Engineer: The target is a carrier domain-containing protein from Actinomycetes: MTEDDYATALVRYVGGELLPGDARDGLTDTTPLMESGLLDSLRVALLLTHIRDEFGLYVSPAKIDAHHFRDIRTIAAMLHGLALENETQGEPA

The starting nanobody, numbered sequentially along its chain, is: QLQLVESGGGLVQAGGSMRLSCAASRNIFYLEMGWHRQAPGKQRELVAKILIERTDYADSVKGRFTISRDNTKNTVYLQMNSLKVEDTAVYYCAARKFNRKEYYWGQGTQVTVSS

In silico complex, binder last:
């Protein structure tokens, strides 16, 4: 999966499942999530569960902060990096 | 937990068309969905896959086969045009979660292309 694939999937999930109607109508991959208050502690927990269950990725507690969760593009870049790290630490090709 | 049921296979003349369907038991948007096939005496091979907005095809079927999906029906389709005898195989619907190796498989549907 590419960074753009993660961003597309996250816009779909955050807009379709997490946010109320008004917030989801204007959602893009650069919409501020933490600064705006759109992504509160409950929604972060739900988002982390979605990431683990559907993307198979574990986000370390050390990365759960306002910087790494600033917007969907930033989250997607982090997830793409985690997926690449898992590939390089997996079975030799 | 995830069940996949193929339909639409059968006998078709070379040069003809056929559409396969795969109904899934849950939402398929967050899954890599695909079609694989296994001809007699050969290994199972990828035919087509769809992941988010991206599609990918085996070289042998490019321009002839089209994968698509309807997320509201949890269904994936394979439109097969300009069929050749070499396309004769059991076709399997496949799904996997992102970043996982394991596939969920349907039971398969036979496609037989006669000359």
């Amino acid at each position: 999966m590419t960074e753009d694939d993660y961003a597309t999937a996250l816009v779909r999930y955050v807009g379709g499942e997490l946010l109320p109607g008004d917030a989801r109508d204007g959602l893009t991959d650069t919409t501020p999530l933490m600064e705006s208050g759109l992504l509160d502690s409950l929604r972060v927990a739900l988002l982390l569960t979605h990431i683990r269950d559907e993307f198979g990725l574990y986000v370390s507690p050390a990365k759960i902060d306002a910087h790494h969760f600033r917007d969907i593009r930033t989250i997607a870049a982090m997830l793409h990096g985690l997926a690449l790290e898992n590939e390089t630490q997996g079975e030799p090709a | 937990q995830l069940q996949l049921v193929e339909s639409g296979g059968g006998l078709v003349q070379a040069g003809g068309s056929m559409r396969l369907s795969c109904a899934a038991s849950r939402n398929i948007f967050y899954l890599e969905m695909g079609w694989h096939r296994q001809a007699p005496g050969k290994q199972r091979e990828l035919v087509a896959k769809i992941l988010i907005e991206r599609t990918d095809y085996a070289d042998s079927v490019k321009g002839r086969f089209t994968i698509s999906r309807d997320n509201t029906k949890n269904t994936v389709y394979l439109q097969m045009n300009s069929l050749k005898v070499e396309d004769t195989a059991v076709y399997y619907c496949a799904a996997r979660k992102f970043n996982r190796k394991e596939y969920y498989w349907g039971q398969g549907t036979q496609v037989t292309v006669s000359s």

Analyst: Every structure and outcome here is a computational prediction, and none is an assay measurement.

Engineer: What does Y30M, in the binder's CDR1, do?

Analyst: It is predicted to diminish binding sharply. Tyr30 rests against the target's Ala9, Tyr13, His50 and Glu54 and hydrogen-bonds to the backbone of Tyr13. With methionine, the model cannot place the binder reliably, suggesting that a flexible chain is a poor substitute for a flat ring. The start remains the working design.

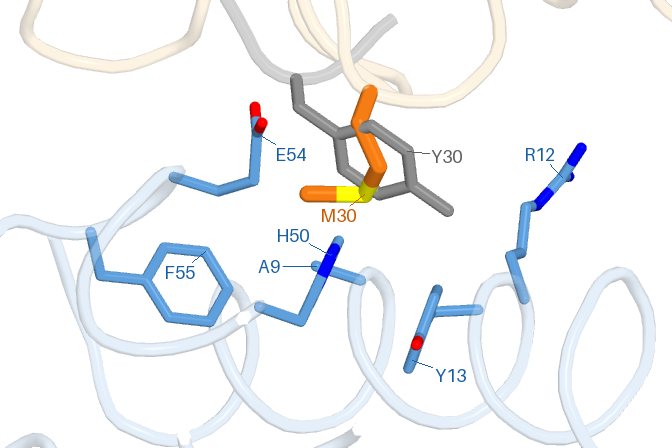
Y30M near target Tyr13, His50 and Glu54, with the old side chain gray, the new one orange and target residues blue. Dashes in these pictures mark polar contacts in a single prediction; the text counts only contacts that most of the models share.

Engineer: And Y30F at the same position?

Analyst: That mutant ranks about level, so Tyr30 stays. Phenylalanine loses the hydrogen bond and the contact with target Glu54, but keeps Ala9, Tyr13 and His50 and adds Arg12. In this setting, the ring seems to matter more than the hydroxyl.

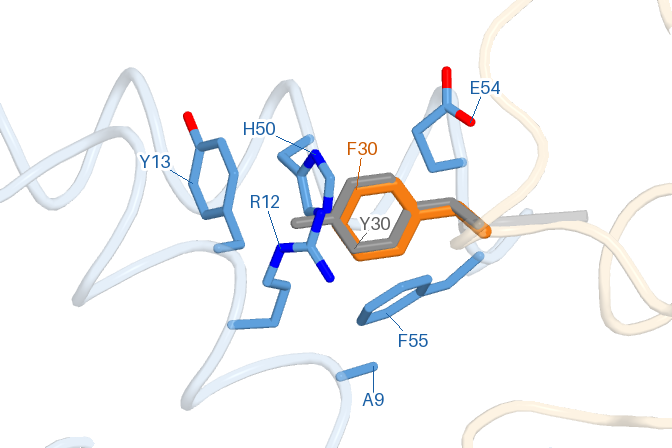
Y30F among target Ala9, Arg12, Tyr13 and His50.

Engineer: How does F29H fare, next door in CDR1?

Analyst: By the model, it is far less likely to bind. Phe29 lies against target Arg12, and an aromatic face generally pairs well with arginine's flat, charged end. Histidine's smaller, more polar ring may do that poorly, and no dependable complex emerges.

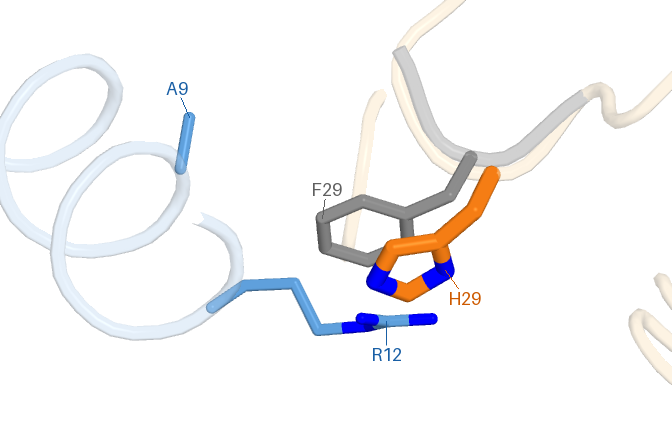
F29H laid onto the earlier design's pose, beside target Ala9 and Arg12.

Engineer: What about L51V in CDR2?

Analyst: This swap is predicted to boost binding and enters the working design. Leu51 sits against target Met1, whereas the shorter valine only grazes Met1 and Asp5. Binder Tyr30 also loses touch with target Ala9, so the contacts do not explain the gain.

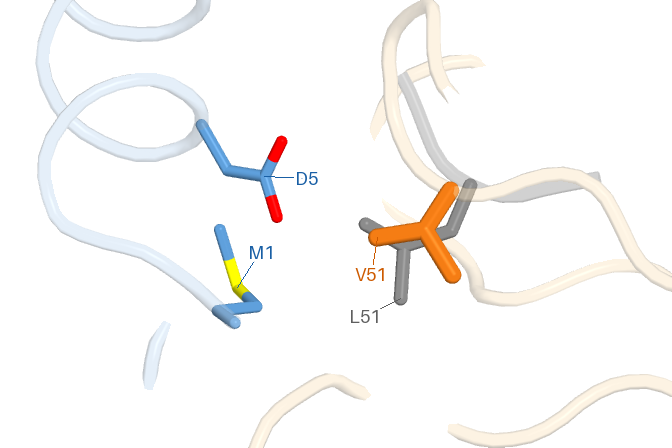
L51V beside target Met1 and Asp5.

Engineer: In CDR3, what happens with F98R?

Analyst: It ranks far lower. Phe98 nestles against the target's Met1 and Phe55, both with nonpolar side chains. Arginine brings a charge to that greasy patch, which may be why the binder has no reliable placement.

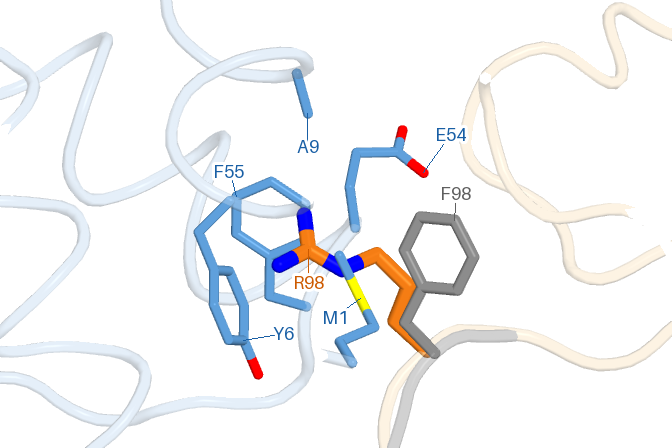
F98R superimposed on the earlier design's pose, near target Met1, Tyr6 and Phe55.

Engineer: And F98H?

Analyst: This too is expected to be a much weaker binder. Histidine keeps a ring but yields no convincing complex. Taken together, the two swaps suggest that target Met1 and Phe55 need a hydrophobic partner, and Phe98 stays.

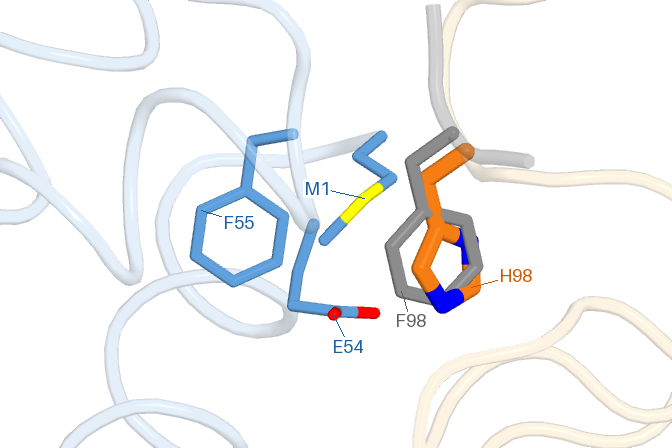
F98H with target Met1, Glu54 and Phe55.

Engineer: What does I52L do in CDR2?

Analyst: The mutant ranks lower and is set aside. Ile52 covers target Met1, Asp5, Thr8 and Ala9, while leucine reaches only Asp5 and Ala9. Binder Tyr30 regains target Ala9, and binder Arg100 bonds to the backbone of target Glu54, without making up the difference. Isoleucine's branching near the backbone probably fits this helix surface better.

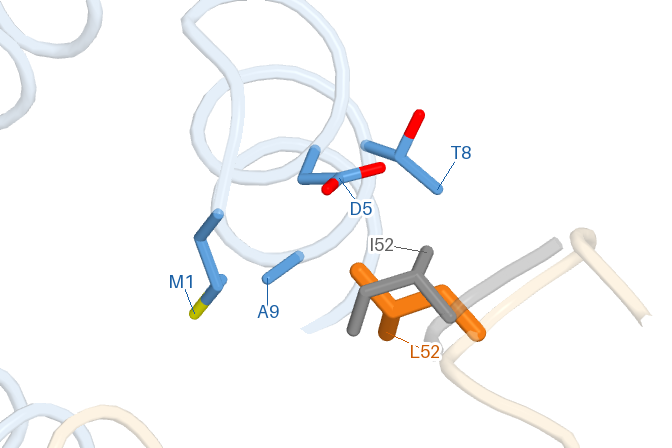
I52L alongside target Met1, Asp5, Thr8 and Ala9.

Engineer: Back in CDR1, how about F29Q?

Analyst: It is predicted to diminish binding. In the working design, Phe29 touches target Ala9 and Arg12, but glutamine holds no lasting contact, plausibly for lack of a broad ring. Target Arg12 gains a salt bridge with binder Glu53, yet also comes near the like charge of binder Arg69.

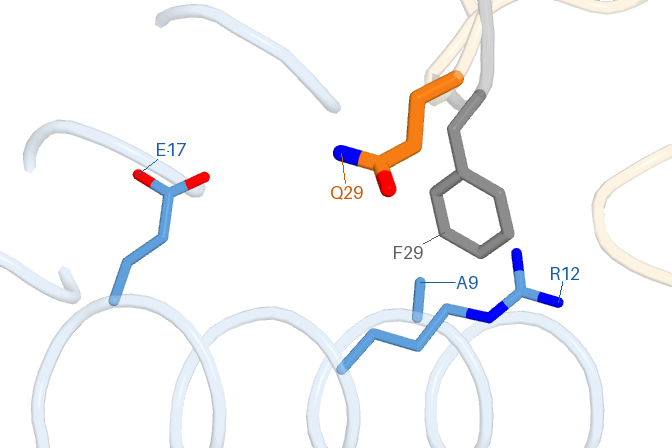
F29Q near target Ala9, Arg12 and Glu17.

Engineer: What comes of R54Y in CDR2?

Analyst: Binding becomes much less likely, by the model. Arg54 forms a salt bridge with target Asp5, which neutral tyrosine cannot do. The binder docks differently, with Tyr54 against target Tyr58 and Pro61. The charge pair may help set the orientation, and Arg54 is retained.

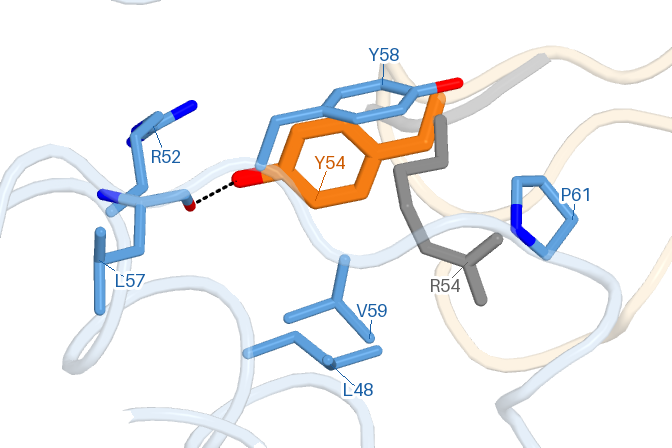
R54Y with the old binder laid onto the new pose, near target Tyr58 and Pro61.

Engineer: And R100K in CDR3?

Analyst: A weaker binder is expected, so Arg100 stays. Arginine hydrogen-bonds to the backbone of target Asp53, while lysine merely brushes Pro92 and Ala93 at the target's tail. Both are positive, so arginine's reach and additional hydrogen-bond donors probably make the difference.

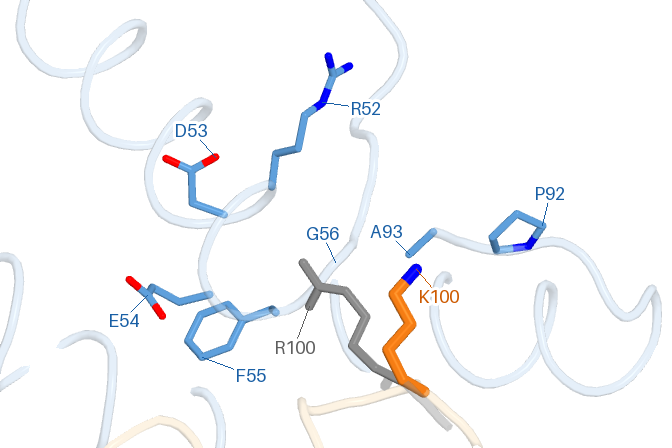
R100K with target Asp53, Pro92 and Ala93.

Engineer: How does F29Y compare, in CDR1?

Analyst: It ranks higher and joins L51V in the working design. Tyr29 still leans on target Arg12, though the Ala9 contact drops away. Alongside the histidine and glutamine mutants, this suggests a preference for a six-membered aromatic ring. No new contact accounts for the hydroxyl's advantage.

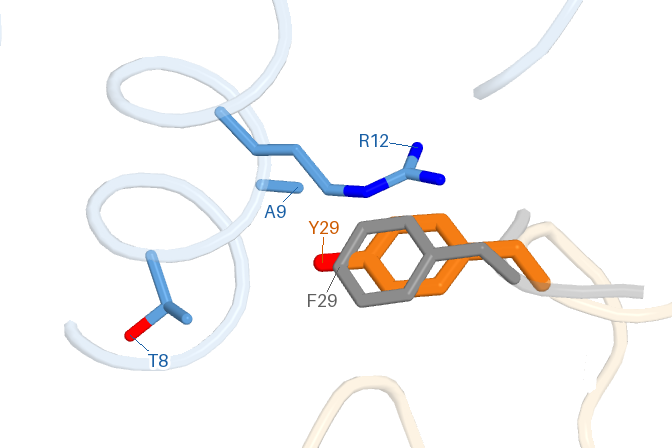
F29Y beside target Thr8, Ala9 and Arg12.

Engineer: What about N99L in CDR3?

Analyst: The swap is predicted to diminish binding greatly. Asn99 hydrogen-bonds to target Tyr6 and to the backbone of target Phe55. Leucine's side chain is similar in size but can make neither bond, a likely reason the model finds no trustworthy arrangement.

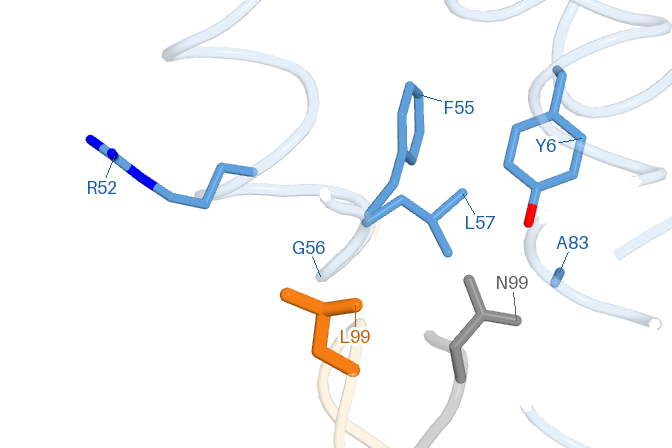
N99L placed on the earlier design's pose, near target Tyr6, Phe55 and Gly56.

Engineer: And N99Y?

Analyst: That mutant ranks far lower. Tyrosine gives up both asparagine bonds, instead bonding to the backbone of target Asp53 and lying along Glu54, Phe55 and Gly56. Binder Arg54 and Lys97 gain hydrogen bonds to target Thr2 and the Asp53 backbone, respectively, while binder Ile52 leaves target Asp5. The new contacts apparently cannot replace the original pair.

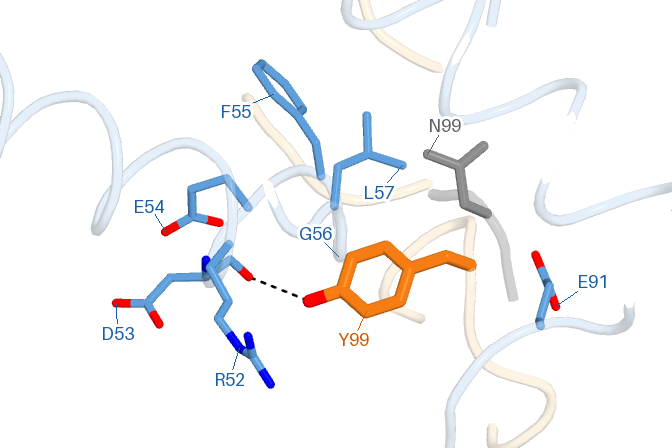
N99Y along target Asp53, Glu54, Phe55 and Gly56.

Engineer: What does L31Y do in CDR1?

Analyst: It is expected to give a stronger binder and is carried forward with L51V and F29Y. Neither residue at position 31 touches the target consistently. Elsewhere, binder Lys97 now lies against target Glu54, forms a salt bridge with it and bonds to the backbone of Asp53, while binder Ile52 loses target Ala9. The benefit may be indirect, through the way the loops sit.

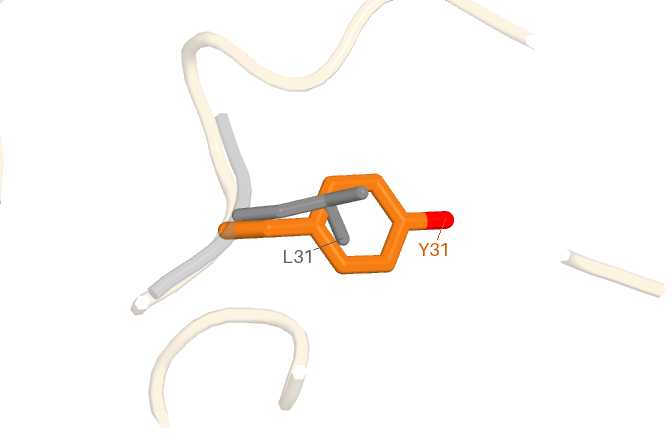
L31Y, with no target residue close enough to be drawn.

Engineer: How does N99W fare in CDR3?

Analyst: By the model, it is far less likely to bind. Tryptophan spreads over target Glu54, Phe55, Gly56 and Ala93 without asparagine's hydrogen bonds. Binder Val51 and Ile52 gain packing near the target's N-terminus, but binder Lys97 and Arg100 both lose their bonds to the target's Asp53 backbone. All three replacements point to a need for a compact polar group, and Asn99 stays.

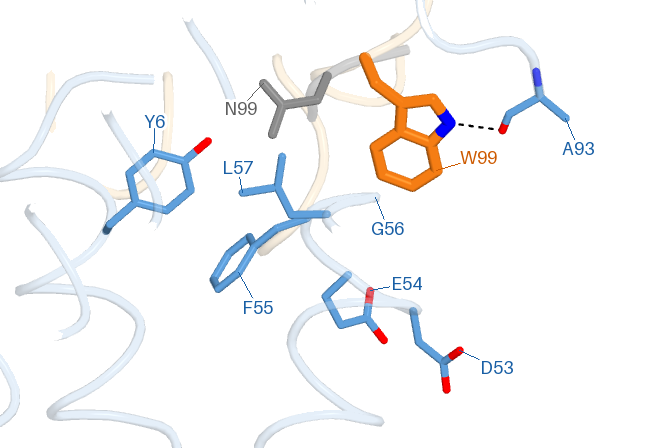
N99W with target Tyr6, Glu54, Phe55, Gly56 and Ala93.

Engineer: What does Y30F do in CDR1 of the current working design?

Analyst: Here it ranks far lower, so Tyr30 is kept. Tyrosine now sits against target His50, Glu54 and Phe55 and hydrogen-bonds to His50. Phenylalanine preserves that packing but loses the bond. The same swap made little difference earlier, so the hydroxyl's value seems to depend on its partner and surroundings.

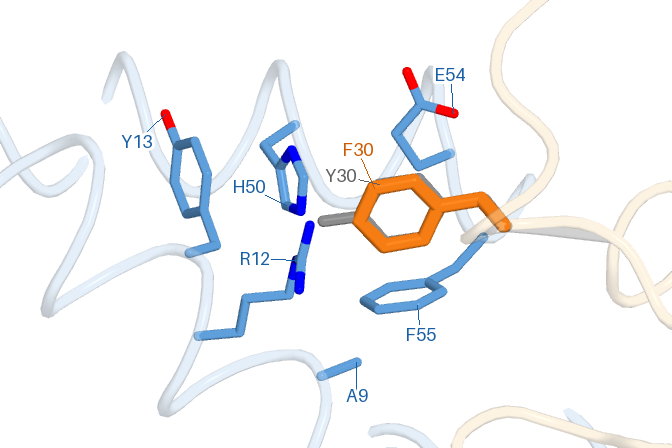
Y30F among target His50, Glu54 and Phe55.

Engineer: Which design ranks highest overall?

Analyst: The F29Y+L31Y+L51V mutant ranks far higher than the start and has a confidently predicted interface. Its sequence is: QLQLVESGGGLVQAGGSMRLSCAASRNIYYYEMGWHRQAPGKQRELVAKIVIERTDYADSVKGRFTISRDNTKNTVYLQMNSLKVEDTAVYYCAARKFNRKEYYWGQGTQVTVSS

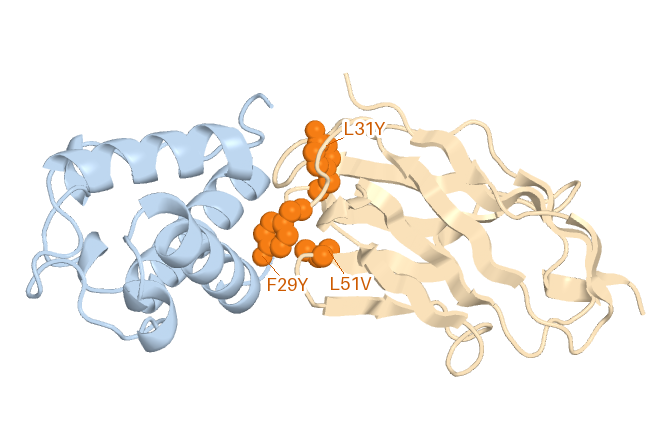
The whole final complex, with the target pale blue, the binder pale orange and the side chains of F29Y+L31Y+L51V as orange spheres.

Engineer: What does this target want from a binder?

Analyst: The predictions favor three aromatic anchors on the binder: Tyr29 against target Ala9 and Arg12, Tyr30 with its hydroxyl on target His50, and hydrophobic Phe98 against target Met1 and Phe55. Branched Ile52 suits the target helix at Asp5 and Thr8.

They also favor specific polar partners: binder Asn99 for target Tyr6 and the Phe55 backbone, binder Arg54 and Lys97 for the acidic target residues Asp5 and Glu54, and binder Arg100 for the target's Asp53 backbone. Val51 and Tyr31 are preferred in the binder despite little or no direct contact.

The swaps to avoid, by the model, are those that remove the binder's six-membered rings at 29, 30 or 98, strip the hydroxyl from 30, or put a greasy or bulky residue at 99. Tyrosine at 54 is also disfavored, and even close substitutes, leucine at 52 and lysine at 100, are predicted to diminish binding.